The target is a bacterial DUF1330 domain-containing protein.

Target sequence: MKKSNDKKGYWVAKANVNSPEKQQNYGKLAEAVLEKFKGKFLIRGGRQVTKEGEEYMRNVVVEFPSYKDAVDAYESKEYQDALKVLDGGAERLYAVVEGY

Starting nanobody, numbered sequentially along its chain: QVQLQESGGGLVQAGGSLRLSCAASGSTLEILIMGWYRQAPGKEREFVAAITDDGITRYADSVKGRFTISRDNAKNTVYLQMNSLKPEDTAVYYCAVDLLGSYTAAYWGQGTQVTVSS

Backbone model:
């Protein structure tokens, strides 16, 4: 088992976009947050096949240096402001998860 | 750069049908998702339907059962078959595409007017 300070943090999300304009504007702001907190996309709306459960047309995984960084990024003022811009433009399932 | 050219709009009586087309050109990236959105006067642009390159579809509840989205991947063209049209379907219809590998940009067409008279 890895030490806790070696474990990454993750944003794991499923989304259906209802407003591409709001999603795009949100995305520009969210990229700045990722840069600040050293997040990187591992999955960003790539080709997918849903095998079980409800269809969400996009999957996103962002990796951060630690679970704390992933939590801090989500809770940051900058990200919360980005969510105001999203303003219901996507239906999302969103979790911050510690990696293995 | 992607160019989108929409066609097929027009005036139709309630209960009638229209078929919209949108051809995409100029992309060096695969087009993963193609979709249709609409904007009625004084309202926000709203989602109508989307289709992935392997044929998975999603529809807004307001059009489910009446509209059918399809695509021809060889032509990079998306279609919207609109049946049982209602006056509330009156809007400018826009096609949009998402490219594999270009994740922050949605590309839009110029729109085509659909007017449904009672």
């Amino acid at each position: 088992m890895k030490k806790s300070n070696d474990k990454k943090g993750y944003w794991v999300a499923k989304a259906n976009v209802n407003s591409p304009e709001k999603q795009q504007n949100y995305g520009k702001l969210a990229e700045a947050v990722l840069e600040k907190f050293k997040g990187k996309f591992l999955i960003r709306g790539g080709r997918q096949v849903t095998k079980e459960g409800e269809e969400y047309m996009r999957n996103v995984v962002v990796e951060f240096p630690s679970y704390k960084d992933a939590v801090d990024a989500y809770e940051s003022k900058e990200y919360q402001d980005a969510l105001k811009v999203l303003d219901g433009g996507a239906e999302r399932l969103y979790a911050v998860v510690e990696g293995y | 750069q992607v160019q989108l050219q929409e066609s097929g709009g027009g005036l139709v009586q309630a209960g009638g049908s229209l078929r919209l087309s949108c051809a995409a050109s100029g992309s060096t990236l695969e087009i993963l998702i193609m979709g249709w959105y609409r904007q009625a006067p004084g309202k926000e642009r709203e989602f109508v339907a989307a289709i992935t390159d392997d044929g998975i579809t999603r529809y807004a509840d307001s059009v489910k059962g009446r509209f059918t989205i399809s695509r021809d991947n060889a032509k990079n063209t998306v279609y919207l078959q609109m049946n049982s049209l209602k006056p509330e379907d009156t809007a400018v219809y826009y096609c949009a595409v998402d490219l594999l590998g270009s994740y922050t940009a949605a590309y839009w067409g110029q729109g085509t007017q659909v007017t449904v008279s009672s």

All structures and binding effects here are computed estimates, and only experiments could confirm them.

It seems that changing the binder's alanine 50 to aspartate and leucine 100 to valine is very unfavorable to predicted binding. Ala50, in CDR2, rests against target Met57, while Leu100, in CDR3, only grazes target Gly46 and Arg47. The candidate has no reliable pose. A charge beside a methionine could be costly, but the two changes cannot be separated, and the starting design stands.

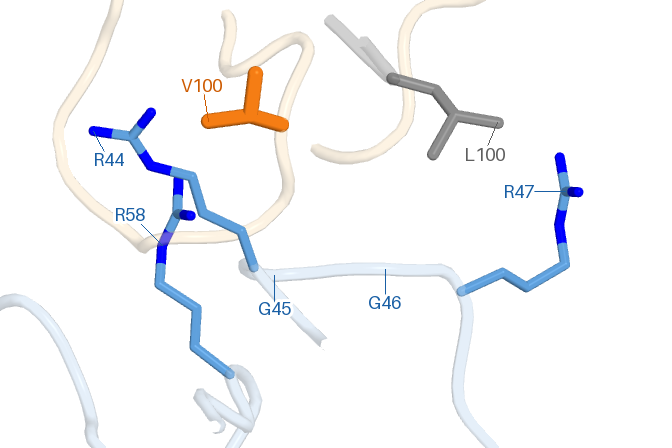
Leucine 100 to valine, laid onto the earlier pose near target Arg44, Gly46 and Arg47, with the old side chain gray, the new one orange and target residues blue. These views use one predicted model apiece and draw its polar contacts as dashes; the discussion ignores those that don't recur across predictions.

For the binder, changing arginine 58 to glycine makes it bind much worse in the prediction. This CDR2 arginine lies against target Asn16 and Met57 and hydrogen-bonds to Asn18 and the Val17 backbone. Glycine has no side chain to do any of this, and no dependable pose emerges, suggesting that the arginine is an anchor.

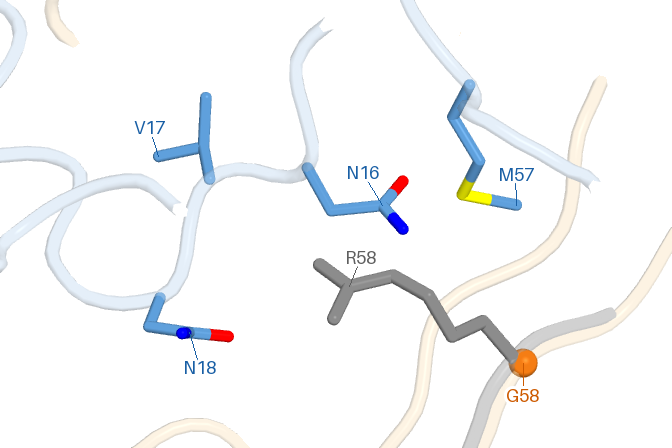
Arginine 58 to glycine, laid onto the earlier pose beside target Asn16, Val17, Asn18 and Met57.

The predicted outcome of aspartate 98 to tyrosine is a loss of binding. The CDR3 aspartate forms a salt bridge with the target's own Arg58. Tyrosine is bulkier and uncharged, which may explain the loss, although this pose is also too uncertain to interpret. The starting design remains the best so far.

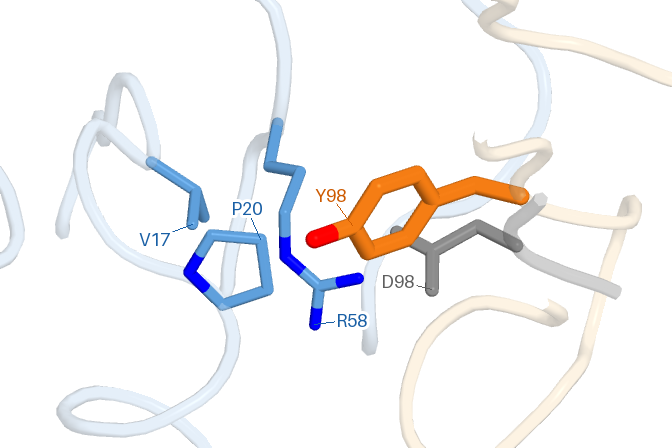
Aspartate 98 to tyrosine, with target Val17, Pro20 and Arg58.

Our model estimates that tyrosine 103 to aspartate with threonine 104 to tyrosine, both in CDR3, boosts binding. Tyr103 simply leans on target Arg44, whereas Asp103 keeps that contact and adds a salt bridge, despite the like charge of target Glu31 nearby. Thr104 hardly reaches target Gln24, but the larger Tyr104 settles against target Gln23. Either change could be responsible, and both are carried forward.

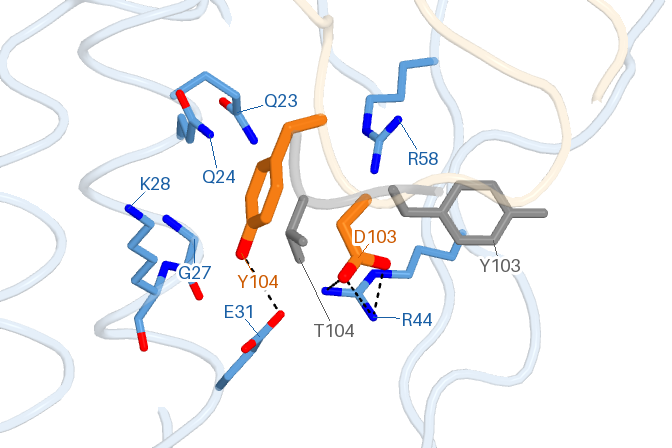
Tyrosine 103 to aspartate and threonine 104 to tyrosine, with target residues including Gln23, Gln24, Glu31 and Arg44.

Serine 102 to methionine, placed in the best design so far, seems inconsequential for predicted binding. Both side chains merely brush target Arg44 and Arg58, so the extra length finds no useful surface. Serine stays.

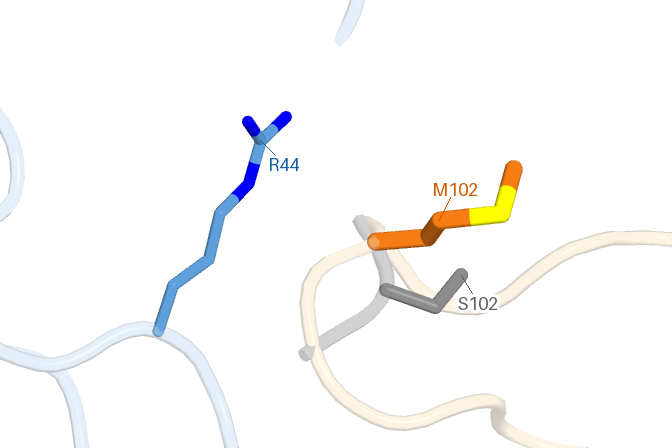
Serine 102 to methionine, near target Arg44.

In CDR2, changing aspartate 54 to alanine and threonine 57 to alanine makes the binder bind better, by our estimate. Asp54 skims target Gln48 and Val49, and Ala54 has no lasting contact. Position 57 stays at the fringe of target Met57, while binder Arg58 gains a hydrogen bond to target Asn16. Trimming polar groups that do little may let the loop seat better. This candidate becomes the best design so far.

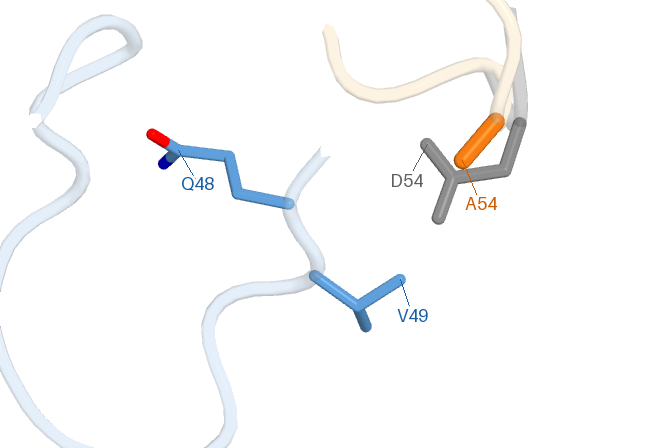
Aspartate 54 to alanine, near target Gln48 and Val49.

The outcome of isoleucine 51 to leucine is a computed loss of binding. Either CDR2 residue makes only glancing contact with target Met57, yet binder Asp103 stops packing against target Arg44. The local contacts do not explain the result, and isoleucine is retained.

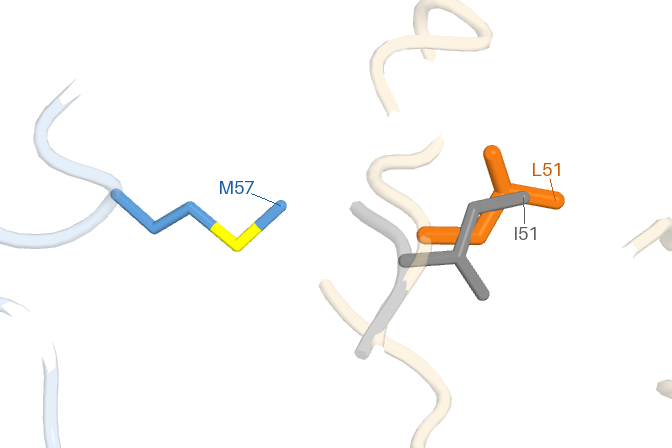
Isoleucine 51 to leucine, near target Met57.

Our model estimates that aspartate 53 to glutamate with aspartate 98 to tyrosine greatly diminishes binding. In CDR2, Glu53 preserves the salt bridge to target Arg47. Asp98, by now only loosely touching target Arg58, gives way to a tyrosine that grazes target Val17 and Pro20. The tyrosine is the likelier culprit, having already been unfavorable alone, and neither change is kept.

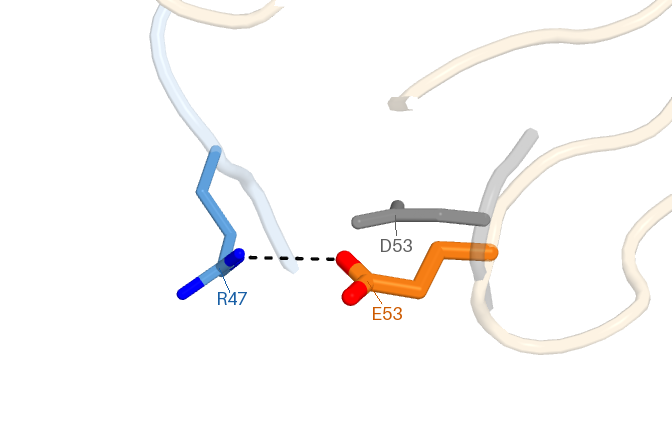
Aspartate 53 to glutamate, beside target Arg47.

It seems that arginine 58 to tyrosine with glycine 101 to glutamine is strongly unfavorable to modelled binding. Tyr58 still meets target Met57 but loses the arginine's hydrogen bonds to target Asn16, Val17 and Asn18, and binder Ala50 and Thr52 come away from Met57. New backbone hydrogen bonds join CDR3 Gln101 to target Gly45 and framework Phe47 to target Asn18. They apparently cannot compensate, and the candidate is dropped.

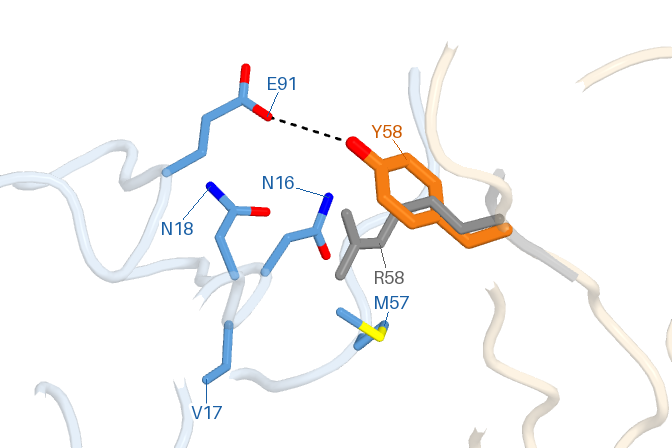
Arginine 58 to tyrosine, with target Asn16, Val17, Asn18, Met57 and Glu91.

Changing the binder's threonine 52 to phenylalanine and aspartate 103 to glutamate makes it bind far worse in the model. Thr52, in CDR2, sits on target Met57, and the ring extends this contact to target Gln48 and Glu55. However, binder Ala50 leaves Met57, and binder Arg58 loses its hydrogen bonds to target Asn16 and Val17. Asp103 bridges target Arg44 and Arg58 in the best design so far, whereas Glu103 holds only Arg44 and lies near target Glu31. Either larger residue may displace its neighbors, so both are set aside.

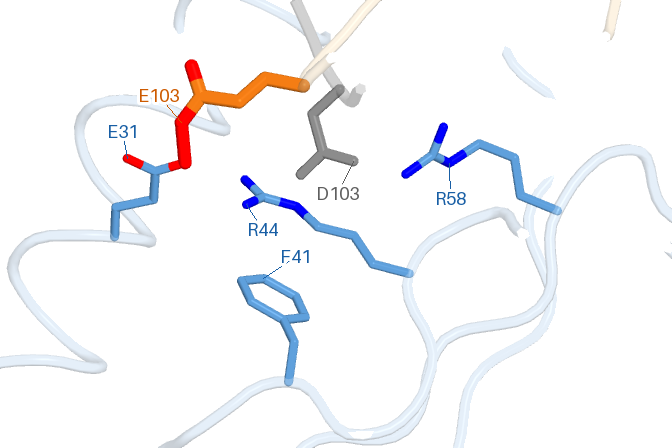
Aspartate 103 to glutamate, with target Glu31, Phe41, Arg44 and Arg58.

The predicted outcome of aspartate 53 to threonine with glycine 101 to alanine is a loss of binding. Threonine gives up the salt bridge to target Arg47 and makes no stable contact in return. Ala101 just reaches target Arg44, against which binder Asp103 no longer packs. The missing charge is a plausible cause, though this discarded pair does not isolate it.

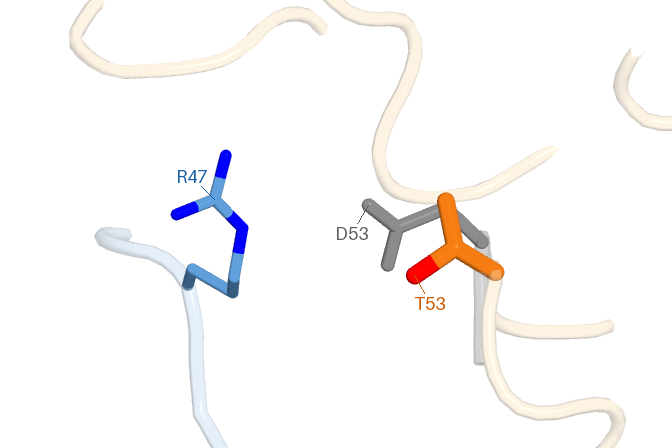
Aspartate 53 to threonine, near target Arg47.

Our model estimates that arginine 58 to asparagine with aspartate 103 to glutamate sharply diminishes binding. No trustworthy pose results, so the new contacts are unknown. Asparagine can form hydrogen bonds but is probably too short to span target Asn16 to Asn18 as arginine does. Glutamate may add to the loss, and the best design so far stands.

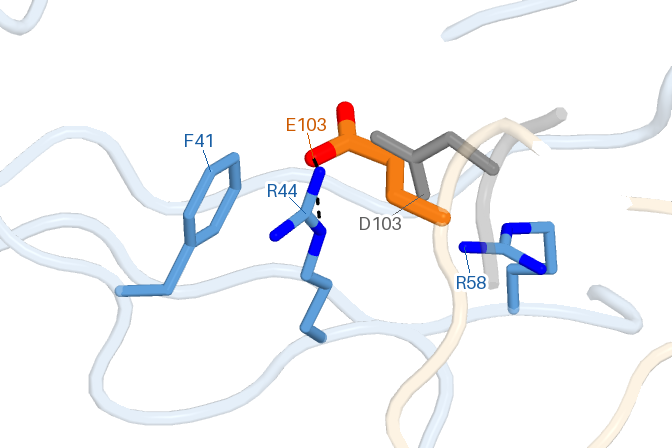
Aspartate 103 to glutamate, with target Phe41, Arg44 and Arg58.

Isoleucine 56 to valine with serine 102 to glycine seems inconsequential for computed binding. In CDR2, valine rests on target Glu55 as isoleucine does. Gly102 gains a backbone hydrogen bond to target Arg58, which serine only brushes, and binder Tyr104 packs against target Gln23 and Arg58. The added contacts bring no net benefit, and neither change is adopted.

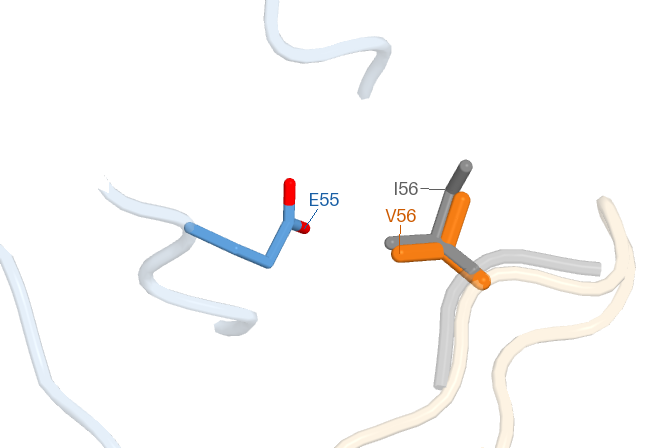
Isoleucine 56 to valine, beside target Glu55.

With leucine 32 to asparagine and aspartate 53 to glutamate, the binder is expected to bind about as well as before. Leu32, in CDR1, covers target Gly46 and Arg47, while asparagine scarcely touches Gly45. Glu53 keeps the Arg47 salt bridge. Binder Arg58 loses its bond to target Asn16, but binder Leu100 moves onto target Arg47 and Tyr104 onto target Gln23 and Arg58, perhaps balancing the losses. The pair is not carried forward.

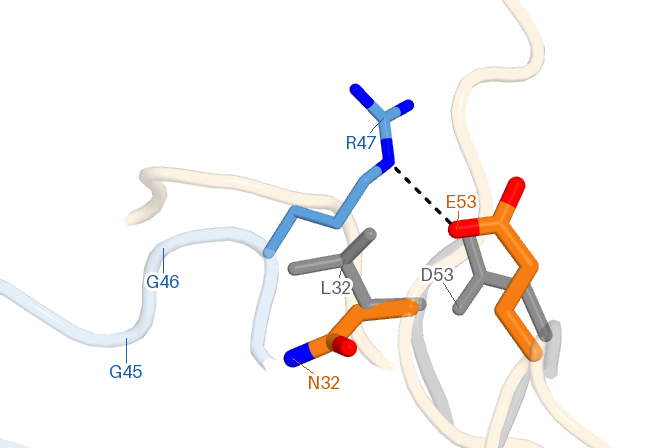
Leucine 32 to asparagine and aspartate 53 to glutamate, with target Gly45, Gly46 and Arg47.

The outcome of isoleucine 56 to glycine is a predicted gain in binding. The hydrophobic isoleucine presses on the charged target Glu55, whereas glycine only skirts Glu55 and Met57, and binder Ala54 now nestles against target Val49. Removing the side chain may let CDR2 bend closer, which valine, still bulky and branched, would not allow. Gly56 joins the best design so far.

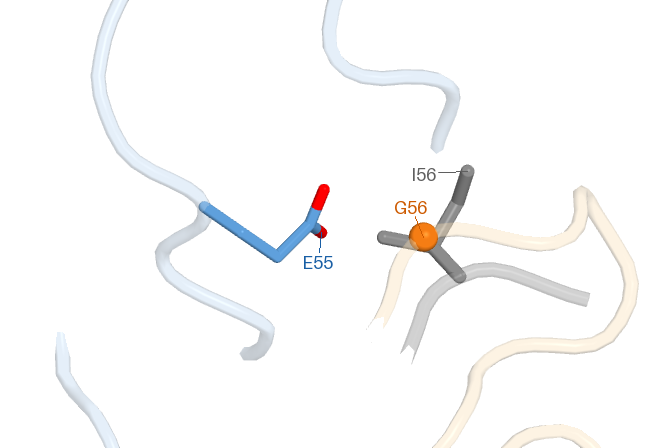
Isoleucine 56 to glycine, beside target Glu55.

Our model estimates that leucine 32 to tyrosine with glycine 56 to histidine diminishes binding. Tyr32 keeps the contact with target Arg47 and hydrogen-bonds to the target Met57 backbone. His56 lies against target Thr50 and Glu55, hydrogen-bonding to the latter, and framework Arg45 gains a salt bridge to target Glu21. Yet binder Ala54 leaves target Val49. Close seating of CDR2 may matter more than these additions, and both changes are rejected.

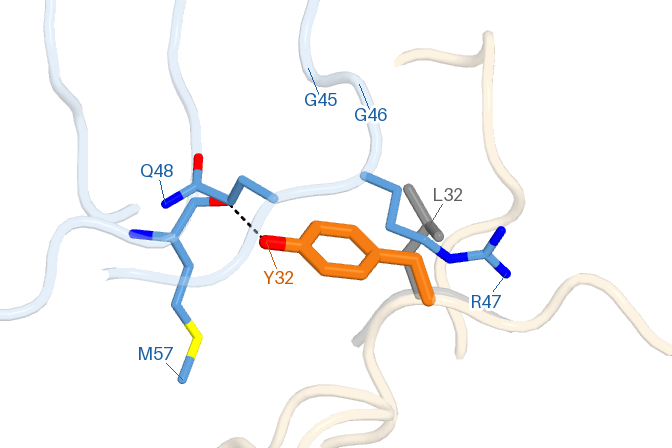
Leucine 32 to tyrosine, with target Gly45, Gly46, Arg47, Gln48 and Met57.

It seems that serine 102 to alanine is inconsequential for predicted binding. Neither residue makes a persistent contact with the target, consistent with the earlier tolerance of methionine and glycine here. Serine remains.

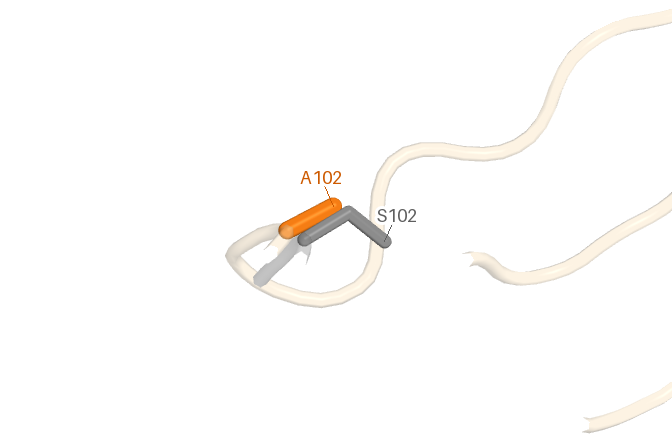
Serine 102 to alanine, with no target residue close enough to be drawn.

In CDR1, changing leucine 32 to arginine and isoleucine 33 to phenylalanine makes the binder bind much worse, as modelled. Arg32 trades contact with target Arg47 for packing on Gly45 and hydrogen bonds to the Gly45 and Met57 backbones. Phe33 largely loses the isoleucine's hold on target Met57, and binder Ala54 again leaves target Val49. Positive charge near the target's arginines or a poorly fitting ring could be responsible, and neither is kept.

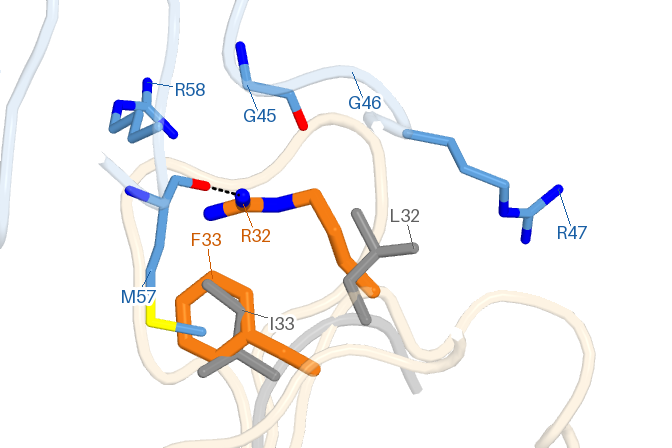
Leucine 32 to arginine and isoleucine 33 to phenylalanine, with target Gly45, Gly46, Arg47, Met57 and Arg58.

The computed outcome of aspartate 53 to leucine is a loss of binding. Leucine packs against target Arg47 but cannot form the salt bridge. Elsewhere, binder Asp98 regains its bridge to target Arg58 and Leu32 meets target Gly46, while Asp103 loses its packing on target Arg44. Together with the threonine and glutamate candidates, this suggests that position 53 needs negative charge, so aspartate stays.

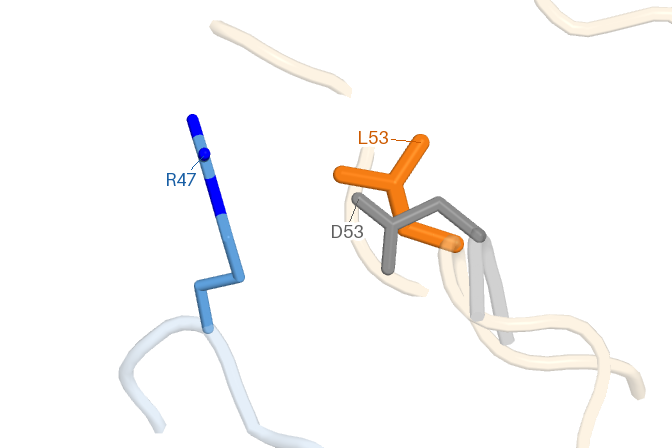
Aspartate 53 to leucine, beside target Arg47.

The best design overall combines aspartate 54 to alanine, isoleucine 56 to glycine, threonine 57 to alanine, tyrosine 103 to aspartate and threonine 104 to tyrosine. It has a confidently modelled interface and is predicted to bind far better than the starting nanobody.

Final sequence: QVQLQESGGGLVQAGGSLRLSCAASGSTLEILIMGWYRQAPGKEREFVAAITDAGGARYADSVKGRFTISRDNAKNTVYLQMNSLKPEDTAVYYCAVDLLGSDYAAYWGQGTQVTVSS

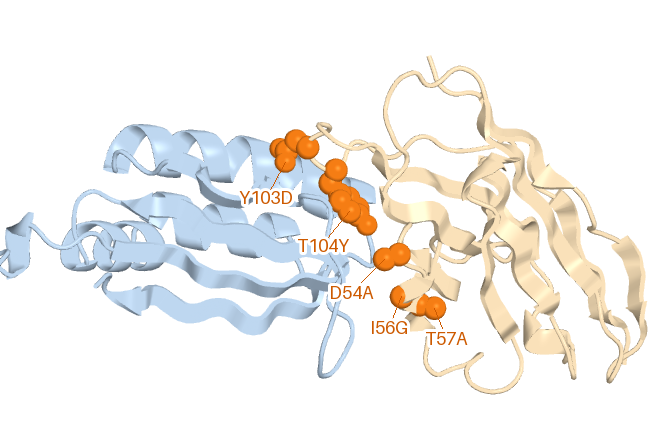
The final complex, with the target pale blue, the binder pale orange and side chains that differ from the start as orange spheres.

The predictions favor a binder that answers this target's arginines with acids: Glu30 and Asp53 for target Arg47, and Asp103 for target Arg44 and Arg58. Glutamate appears acceptable at 53, but at 103 it occurs only in pairs that fare badly. Binder position 58 needs arginine, whose reach and hydrogen-bond donors suit target Asn16 to Asn18.

Around these polar anchors, the favored design surrounds target Met57 with the modest side chains of Ile33, Ala50 and Thr52, and lays Leu32 on target Arg47. Binder Tyr37, Tyr104, Ala106 and Trp108 cover target Pro20, with Tyr104 also reaching target Val17 and Gln23, and Phe47 resting on target Asn18. Small residues at binder positions 54, 56 and 57 appear to let CDR2 approach target Val49, while position 102 is tolerant.

The predictions argue against replacing binder Arg58, removing the charge at 53, or placing tyrosine at 98 or leucine at 51. Less certainly, since the evidence comes from paired changes, they also disfavor aspartate at 50 and large side chains at 32, 33, 52 and 56, even when these add contacts.